User: The target is an iron dependent repressor DNA binding domain protein from Eubacteriales.

Target sequence: MIEKKEIYESGEDYLEAILMLSQTLDRVRAIDIVHKLGYSKPSVSIAMKNLKAKGFVEVIRNTITLTPKGLEIAEKMYERHKWVSEFFKTLGVPEDIATSDACKLEHHFSDETFNTLKKYFSNTEKLKNYIDSY

Starting minibinder: NELIKEIEDEIIIVKQQQRNLDVMARLALKLGSAEEIEAKAKSYNARSKRKGKALRELEKLLEEAKEAERSQ

In silico complex, binder last:
Amino acid sequence: MIEKKEIYESGEDYLEAILMLSQTLDRVRAIDIVHKLGYSKPSVSIAMKNLKAKGFVEVIRNTITLTPKGLEIAEKMYERHKWVSEFFKTLGVPEDIATSDACKLEHHFSDETFNTLKKYFSNTEKLKNYIDSY
Amino acid sequence: NELIKEIEDEIIIVKQQQRNLDVMARLALKLGSAEEIEAKAKSYNARSKRKGKALRELEKLLEEAKEAERSQ
């Protein structure tokens, strides 16, 4: 039996974007999200209402913040983004392509598949050194 | 009371900002080994500490505002 997702990939993009914007902005507003993601202002407005209703964000005096629930998802997506991007770069993919492809893929792993990939490939450098030593 | 609500709203915002900075500090250390990445984690931690100080002041102001309202 496949359990339903609480949030879709577009919602995960928004939550990750809010986390990333907060690296440099003390307060994040809808216009900042429009500029970062390139979506229309009405689309961002609708998404914020939906994410607020589901308990992933708060909107207070035009300031958008992640709730603990939303922050958990944003952290997971950001970590996946960084891991996949670095993995592709290690394989020889140019940085801009590696980063772009990581953005596309980060939403499409089950936790089981992603954690298995991390575990398997965390030993790739060690395995290569072992083989080369013979 | 408008003052109380304004202080309560600011507390919500600052708490969320602090959580965000704590996550960014943790991720900077977890995802990087370069000295530049560690410097980012230190910066996020310093910003988070300042938010913690601001929260304590806001909570004090909130209590004072509530007490003044009860004394009317």

Advisor: Every structure and every effect on binding described here comes from computation, not from experiment.

User: What does M24->L do in the binder's first helix?

Advisor: It is predicted to strengthen binding. M24 lies against target L19, Q23 and Y78. Leucine keeps L19 and Q23 and trades Y78 for S22, while binder Q16 gains contact with target T67. The shorter, branched side chain may fit this helical patch more snugly. This mutant becomes the parent for further substitutions.

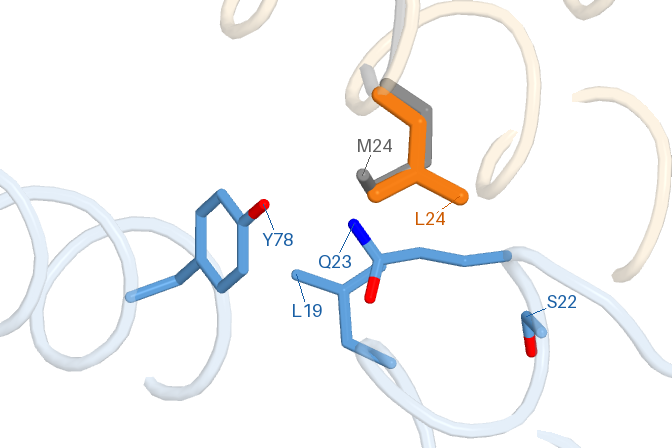
M24->L beside target L19, S22, Q23 and Y78, with the old side chain gray, the new one orange and target residues blue. Each close-up shows one of several predicted models, with close polar atoms joined by dashes; the text counts only contacts that most of the models share.

User: What about E6->K, D9->V and R26->P in the same helix?

Advisor: Together they are predicted to weaken binding greatly, and no reliable complex emerges. In the parent, E6 grazes target R61, D9 rests on target I60, and R26 forms a salt bridge with target E75. Proline probably disrupts the helix, though its effect is not isolated.

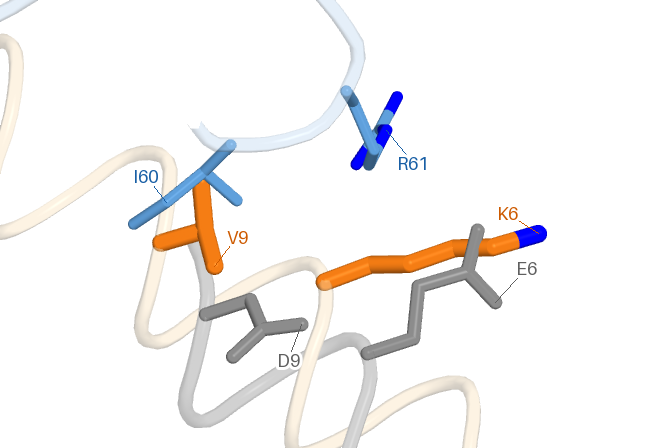
D9->V and E6->K near target I60 and R61.

User: And D9->E alone?

Advisor: Predicted binding is essentially unchanged. Glutamate keeps the contact with target I60 and adds a salt bridge to target R61, but that extra pairing brings no evident benefit. The parent keeps D9.

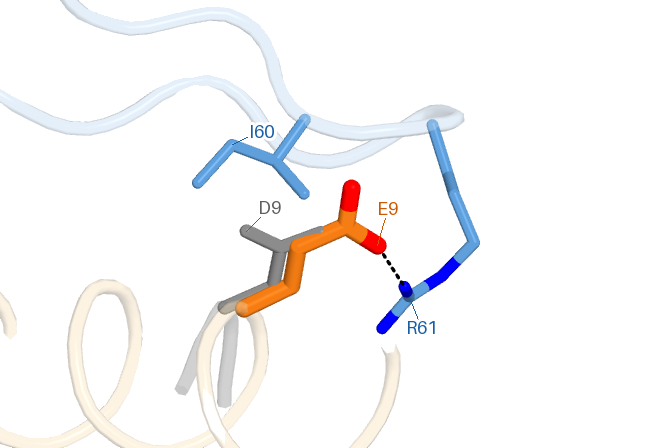
D9->E with target I60 and R61.

User: How do I12->V, Q16->R and R19->E fare, midway along the first helix?

Advisor: This mutant is predicted to improve binding and becomes the parent. V12 still touches target I60. Q16 lies along target T65, L66 and T67, whereas R16 keeps T65 and forms a salt bridge with target E58. R19 rests on target P68, while E19 only brushes P68 and L71. The new charge pair may help, but the credit belongs to the set.

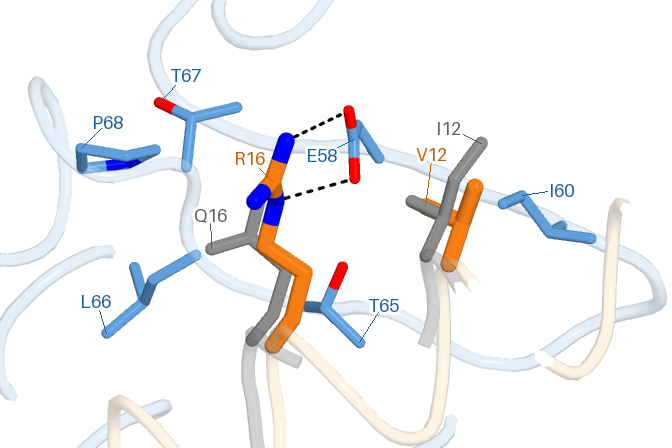
Q16->R and I12->V with target E58, I60 and T65 through P68.

User: What happens with L24->F and R26->V?

Advisor: The pair is predicted to impair binding severely, leaving the binder's placement uncertain. Phenylalanine may be too bulky for leucine's site against target L19, S22 and Q23, and valine cannot replace the salt bridge from R26 to target E75. Either could be responsible.

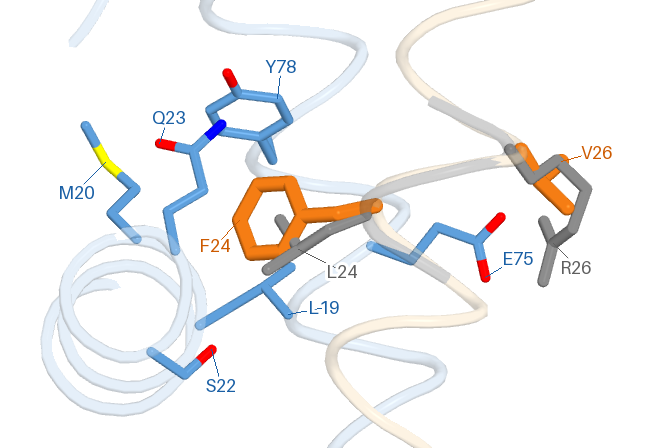
L24->F and R26->V among target L19, S22, Q23, E75 and Y78.

User: And V12->A with Q17->L?

Advisor: These are predicted to strengthen binding, and both carry forward. Alanine gives up most of the contact with target I60. Q17 donates a hydrogen bond to the target D26 backbone, while L17 instead sits against target R27 and T65, plausibly covering their nonpolar portions. Binder N20 gains a hydrogen bond to the target L66 backbone and contact with L71, and binder R16 reaches target T67, although binder R47 loses a salt bridge to target D26. The benefit may come from this wider resettling.

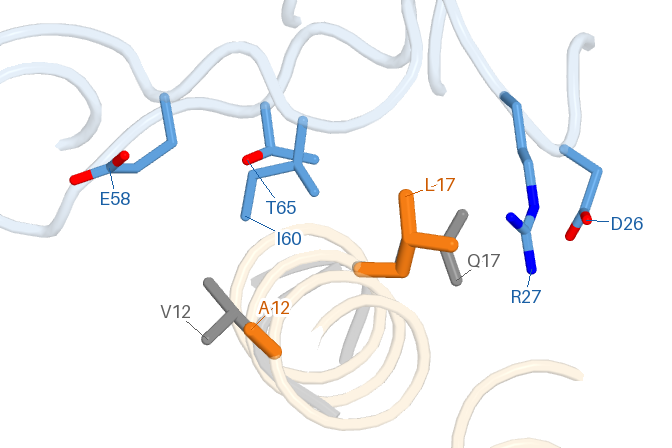
Q17->L and V12->A with target D26, R27, I60 and T65.

User: What do D9->H and K30->R do, toward opposite ends of the first helix?

Advisor: They are predicted to weaken binding. Histidine stays on target I60 but loses the salt bridge that D9 makes to target R61 in this parent. R30 retains lysine's pairing with target E79 and adds E75. Losing the acid may outweigh that addition, though neither substitution is tested alone.

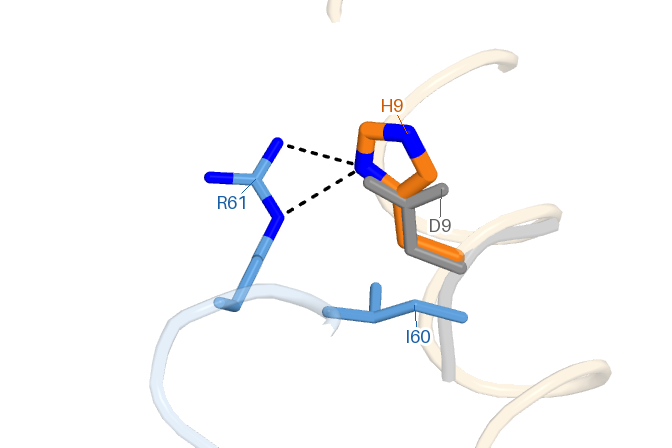
D9->H beside target I60 and R61.

User: How about D9->E, R16->K and L17->Q?

Advisor: The combination is predicted to weaken binding sharply, with no dependable bound structure. In the parent, D9 meets target I60 and R61, R16 meets target T65 and T67, and L17 meets target R27 and T65. Since D9->E is neutral in an earlier parent, suspicion falls on the other two substitutions.

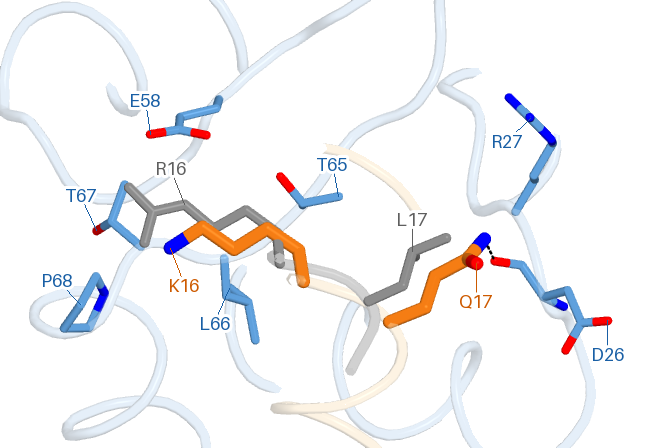
R16->K and L17->Q near target D26, R27, E58, T65 and T67.

User: What if D9->E comes with N20->T?

Advisor: That is predicted to impair binding greatly. T20 loses asparagine's hydrogen bond to the target L66 backbone and its contact with L71, and only skims target L19 and S22. The binder shifts: E9 lacks the pairing with target R61, R16 leaves target T67, and L17 leaves target R27. Threonine may be too short to anchor the middle of the helix.

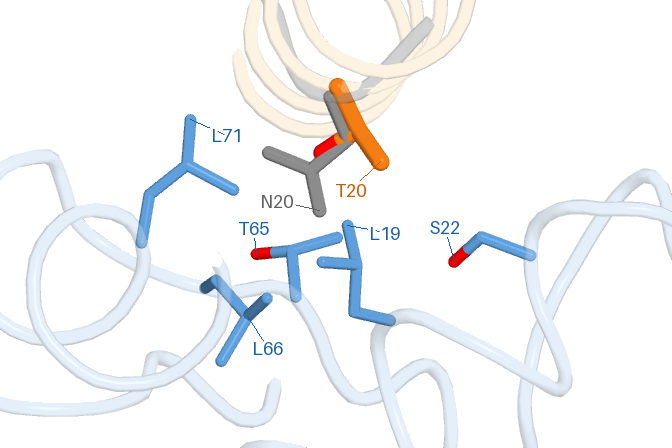
N20->T with target L19, S22, L66 and L71.

User: And E10->T, L24->P and K51->I?

Advisor: This mutant is predicted to weaken binding drastically and cannot be placed with confidence. It removes the charges that pair binder E10 with target R27 and binder K51, in the second helix, with target D26. Proline also probably distorts the first helix where L24 meets target L19, S22 and Q23.

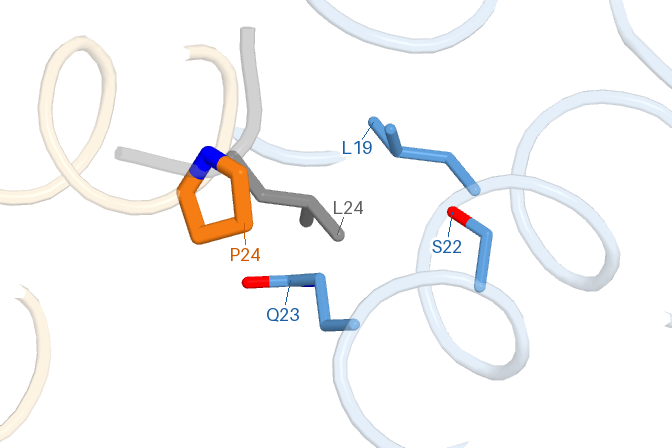
L24->P beside target L19, S22 and Q23.

User: What does R47->T do in the second helix?

Advisor: By itself, it is predicted to impair binding severely. R47 forms hydrogen bonds to the backbone of target S22, Q23 and L25, at the end of a target helix. Long, positively charged arginine suits the carbonyls exposed there. Threonine probably cannot reach them, although the mutant gives no trustworthy complex to inspect.

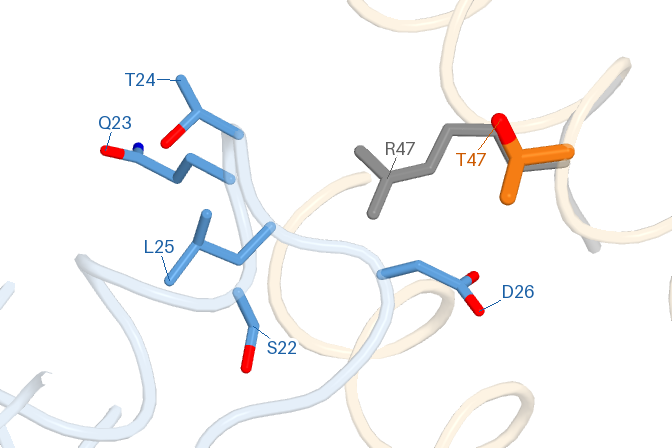
R47->T laid onto the parent's pose, with target S22 through D26.

User: What about K5->G, D9->N and L24->M?

Advisor: They are predicted to weaken binding greatly. Glycine removes a positive charge near target R61 but may destabilize the helix. N9 touches target I60 and R61 without the salt bridge, and M24 keeps target L19 and S22 but loses Q23. Binder E6 gains a pairing with target R61, while binder R26 loses its own with target E75. No single cause stands out.

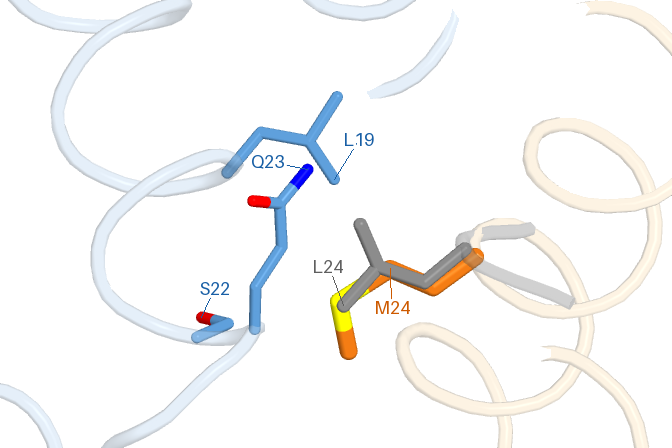
L24->M against target L19, S22 and Q23.

User: How do E10->I and I13->A fare?

Advisor: Binding is predicted to weaken sharply, and no convincing arrangement is found. Isoleucine cannot reproduce the salt bridge from E10 to target R27, and alanine removes most of the side chain that covers target I60 and T63. Both losses plausibly loosen this end of the helix.

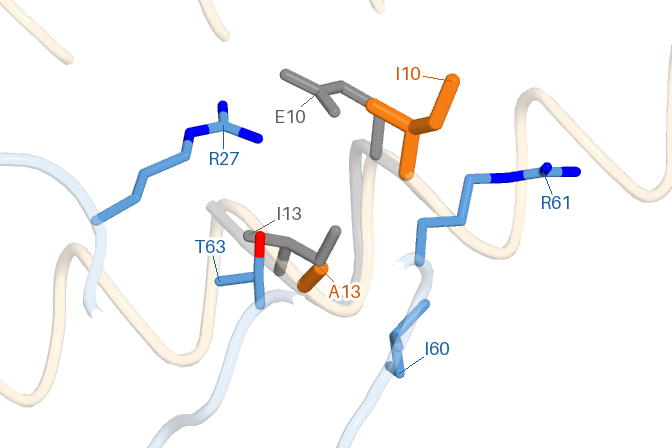
I13->A and E10->I laid onto the parent's pose, with target R27, I60, R61 and T63.

User: And E6->R with L31->H?

Advisor: The pair is predicted to improve binding, making this mutant the parent. L31 lies against target Y78, E79 and K82, whereas H31 concentrates on E79 and adds a hydrogen bond, which may suit this charged surface. R6 replaces a faint contact with target R61 by a nearby like charge, which does not explain a gain. Elsewhere, binder N20 settles against target L66, and binder R47 regains its salt bridge to target D26.

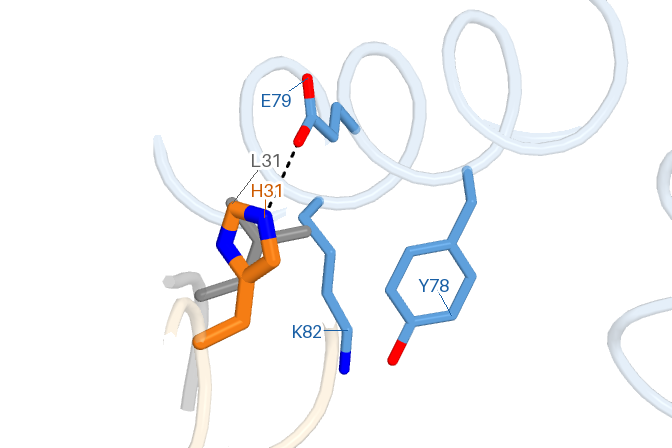
L31->H with target Y78, E79 and K82.

User: What does N20->K do?

Advisor: It is predicted to impair binding greatly. Lysine forms a hydrogen bond with target S22, abandoning asparagine's contacts with target L66 and L71. Binder D9, R16 and L17 lose packing against target R61, T67 and T65, respectively, though L17 gains target D26 and binder H31 gains target K82. Taken with the threonine mutant, this suggests that asparagine's particular reach to the L66 backbone matters.

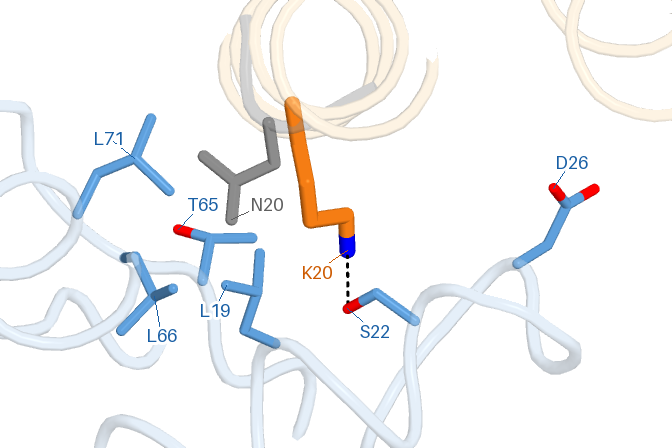
N20->K among target S22, D26, T65, L66 and L71.

User: How about K5->E, E10->Q and L17->F?

Advisor: These are predicted to weaken binding by a wide margin. Binder position 5 hardly reaches target R61 either way, but Q10 loses the salt bridge to target R27, and F17 lies on target D26 instead of R27 and T65. Binder N20 also loses packing against target L66. Letting go of R27 at both positions is a plausible cause.

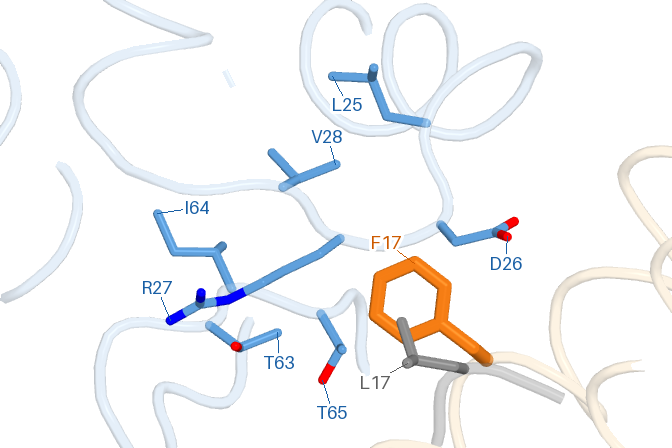
L17->F near target D26, R27 and T65.

User: And K40->F with K51->N, both in the second helix?

Advisor: Predicted binding stays about the same, so the parent is retained. The hydrogen bond from K40 to target Q23 and the salt bridge from K51 to target D26 disappear, and binder Y44 loses contact with Q23. These interactions seem dispensable, perhaps because binder R47 engages the same region.

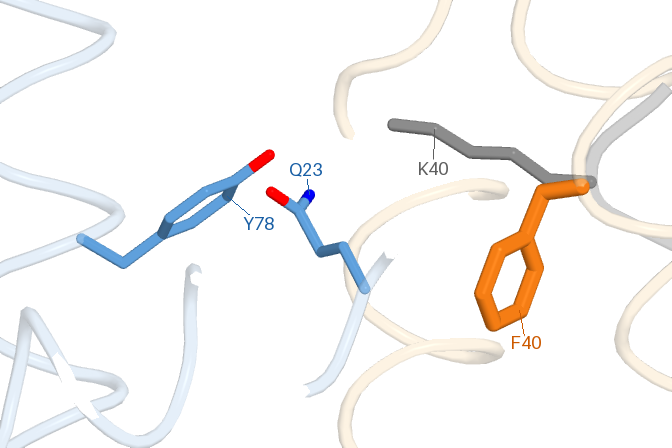
K40->F beside target Q23 and Y78.

User: What happens with E10->W and E19->G?

Advisor: They are predicted to impair binding severely, and the bound geometry is unresolved. Tryptophan removes the acid facing target R27. Glycine removes a side chain that in this parent rests on target P68 and L71, and it may also loosen the helix.

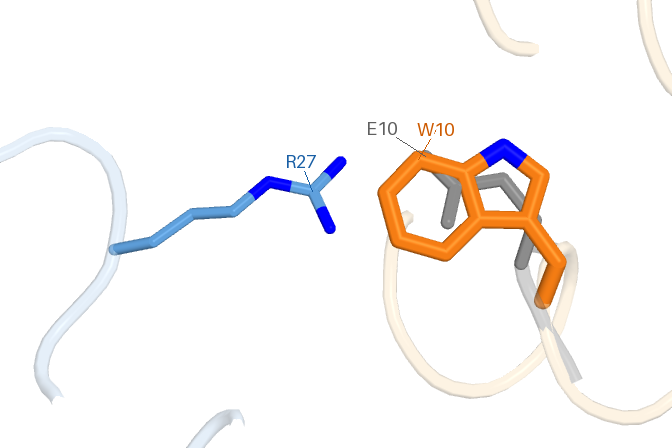
E10->W laid onto the parent's pose, with target R27.

User: And V23->K with H31->F?

Advisor: This mutant is predicted to weaken binding. K23 touches target L71 as valine does, while F31 contacts target E79 and K82 without histidine's hydrogen bond. The salt bridges from binder R26 to target E75 and from binder R47 to target D26 also vanish. These polar losses may explain the decline.

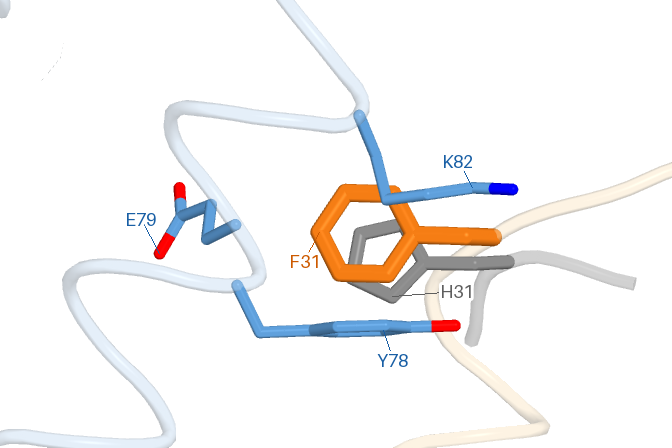
H31->F with target Y78, E79 and K82.

User: Which design is best overall?

Advisor: The parent that emerges from E6->R and L31->H. Relative to the start it carries E6->R, I12->A, Q16->R, Q17->L, R19->E, M24->L and L31->H, which together are predicted to strengthen binding greatly.

Final sequence: NELIKRIEDEIAIVKRLQENLDVLARLALKHGSAEEIEAKAKSYNARSKRKGKALRELEKLLEEAKEAERSQ

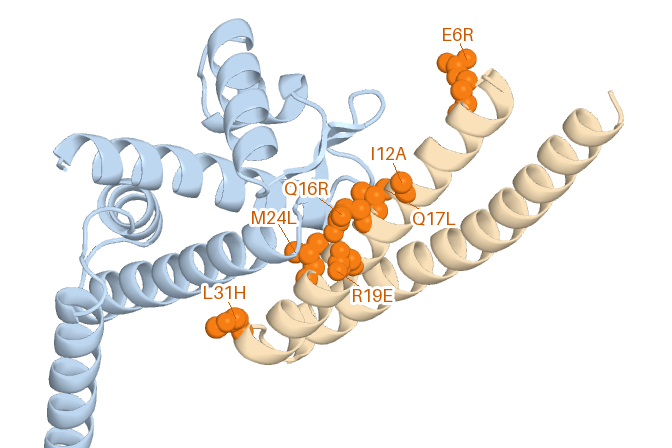
The final complex, with the target pale blue, the binder pale orange and side chains that differ from the start as orange spheres.

User: What does this target want from a binder?

Advisor: The predictions favor side chains that reach the target's backbone: asparagine at binder position 20 for target L66, and arginine at 47 for target S22, Q23 and L25. They also favor leucine over methionine at 24, against target L19, S22 and Q23. Single substitutions support each of these.

Less directly, the combined mutants favor acids at binder positions 9 and 10 facing target R61 and R27, and aliphatic side chains at 13 and 17 over target I60, T63 and T65, with arginine at 16 alongside. Binder R26, K30 and H31 complement the acidic target E75 and E79, while binder positions 12, 40 and 51 appear more tolerant.

The predictions disfavor replacing binder N20 or R47. With less certainty about individual causes, they also disfavor removing the charge at 9, 10 or 26, placing phenylalanine at 17 or 24, and putting proline or glycine in the first helix.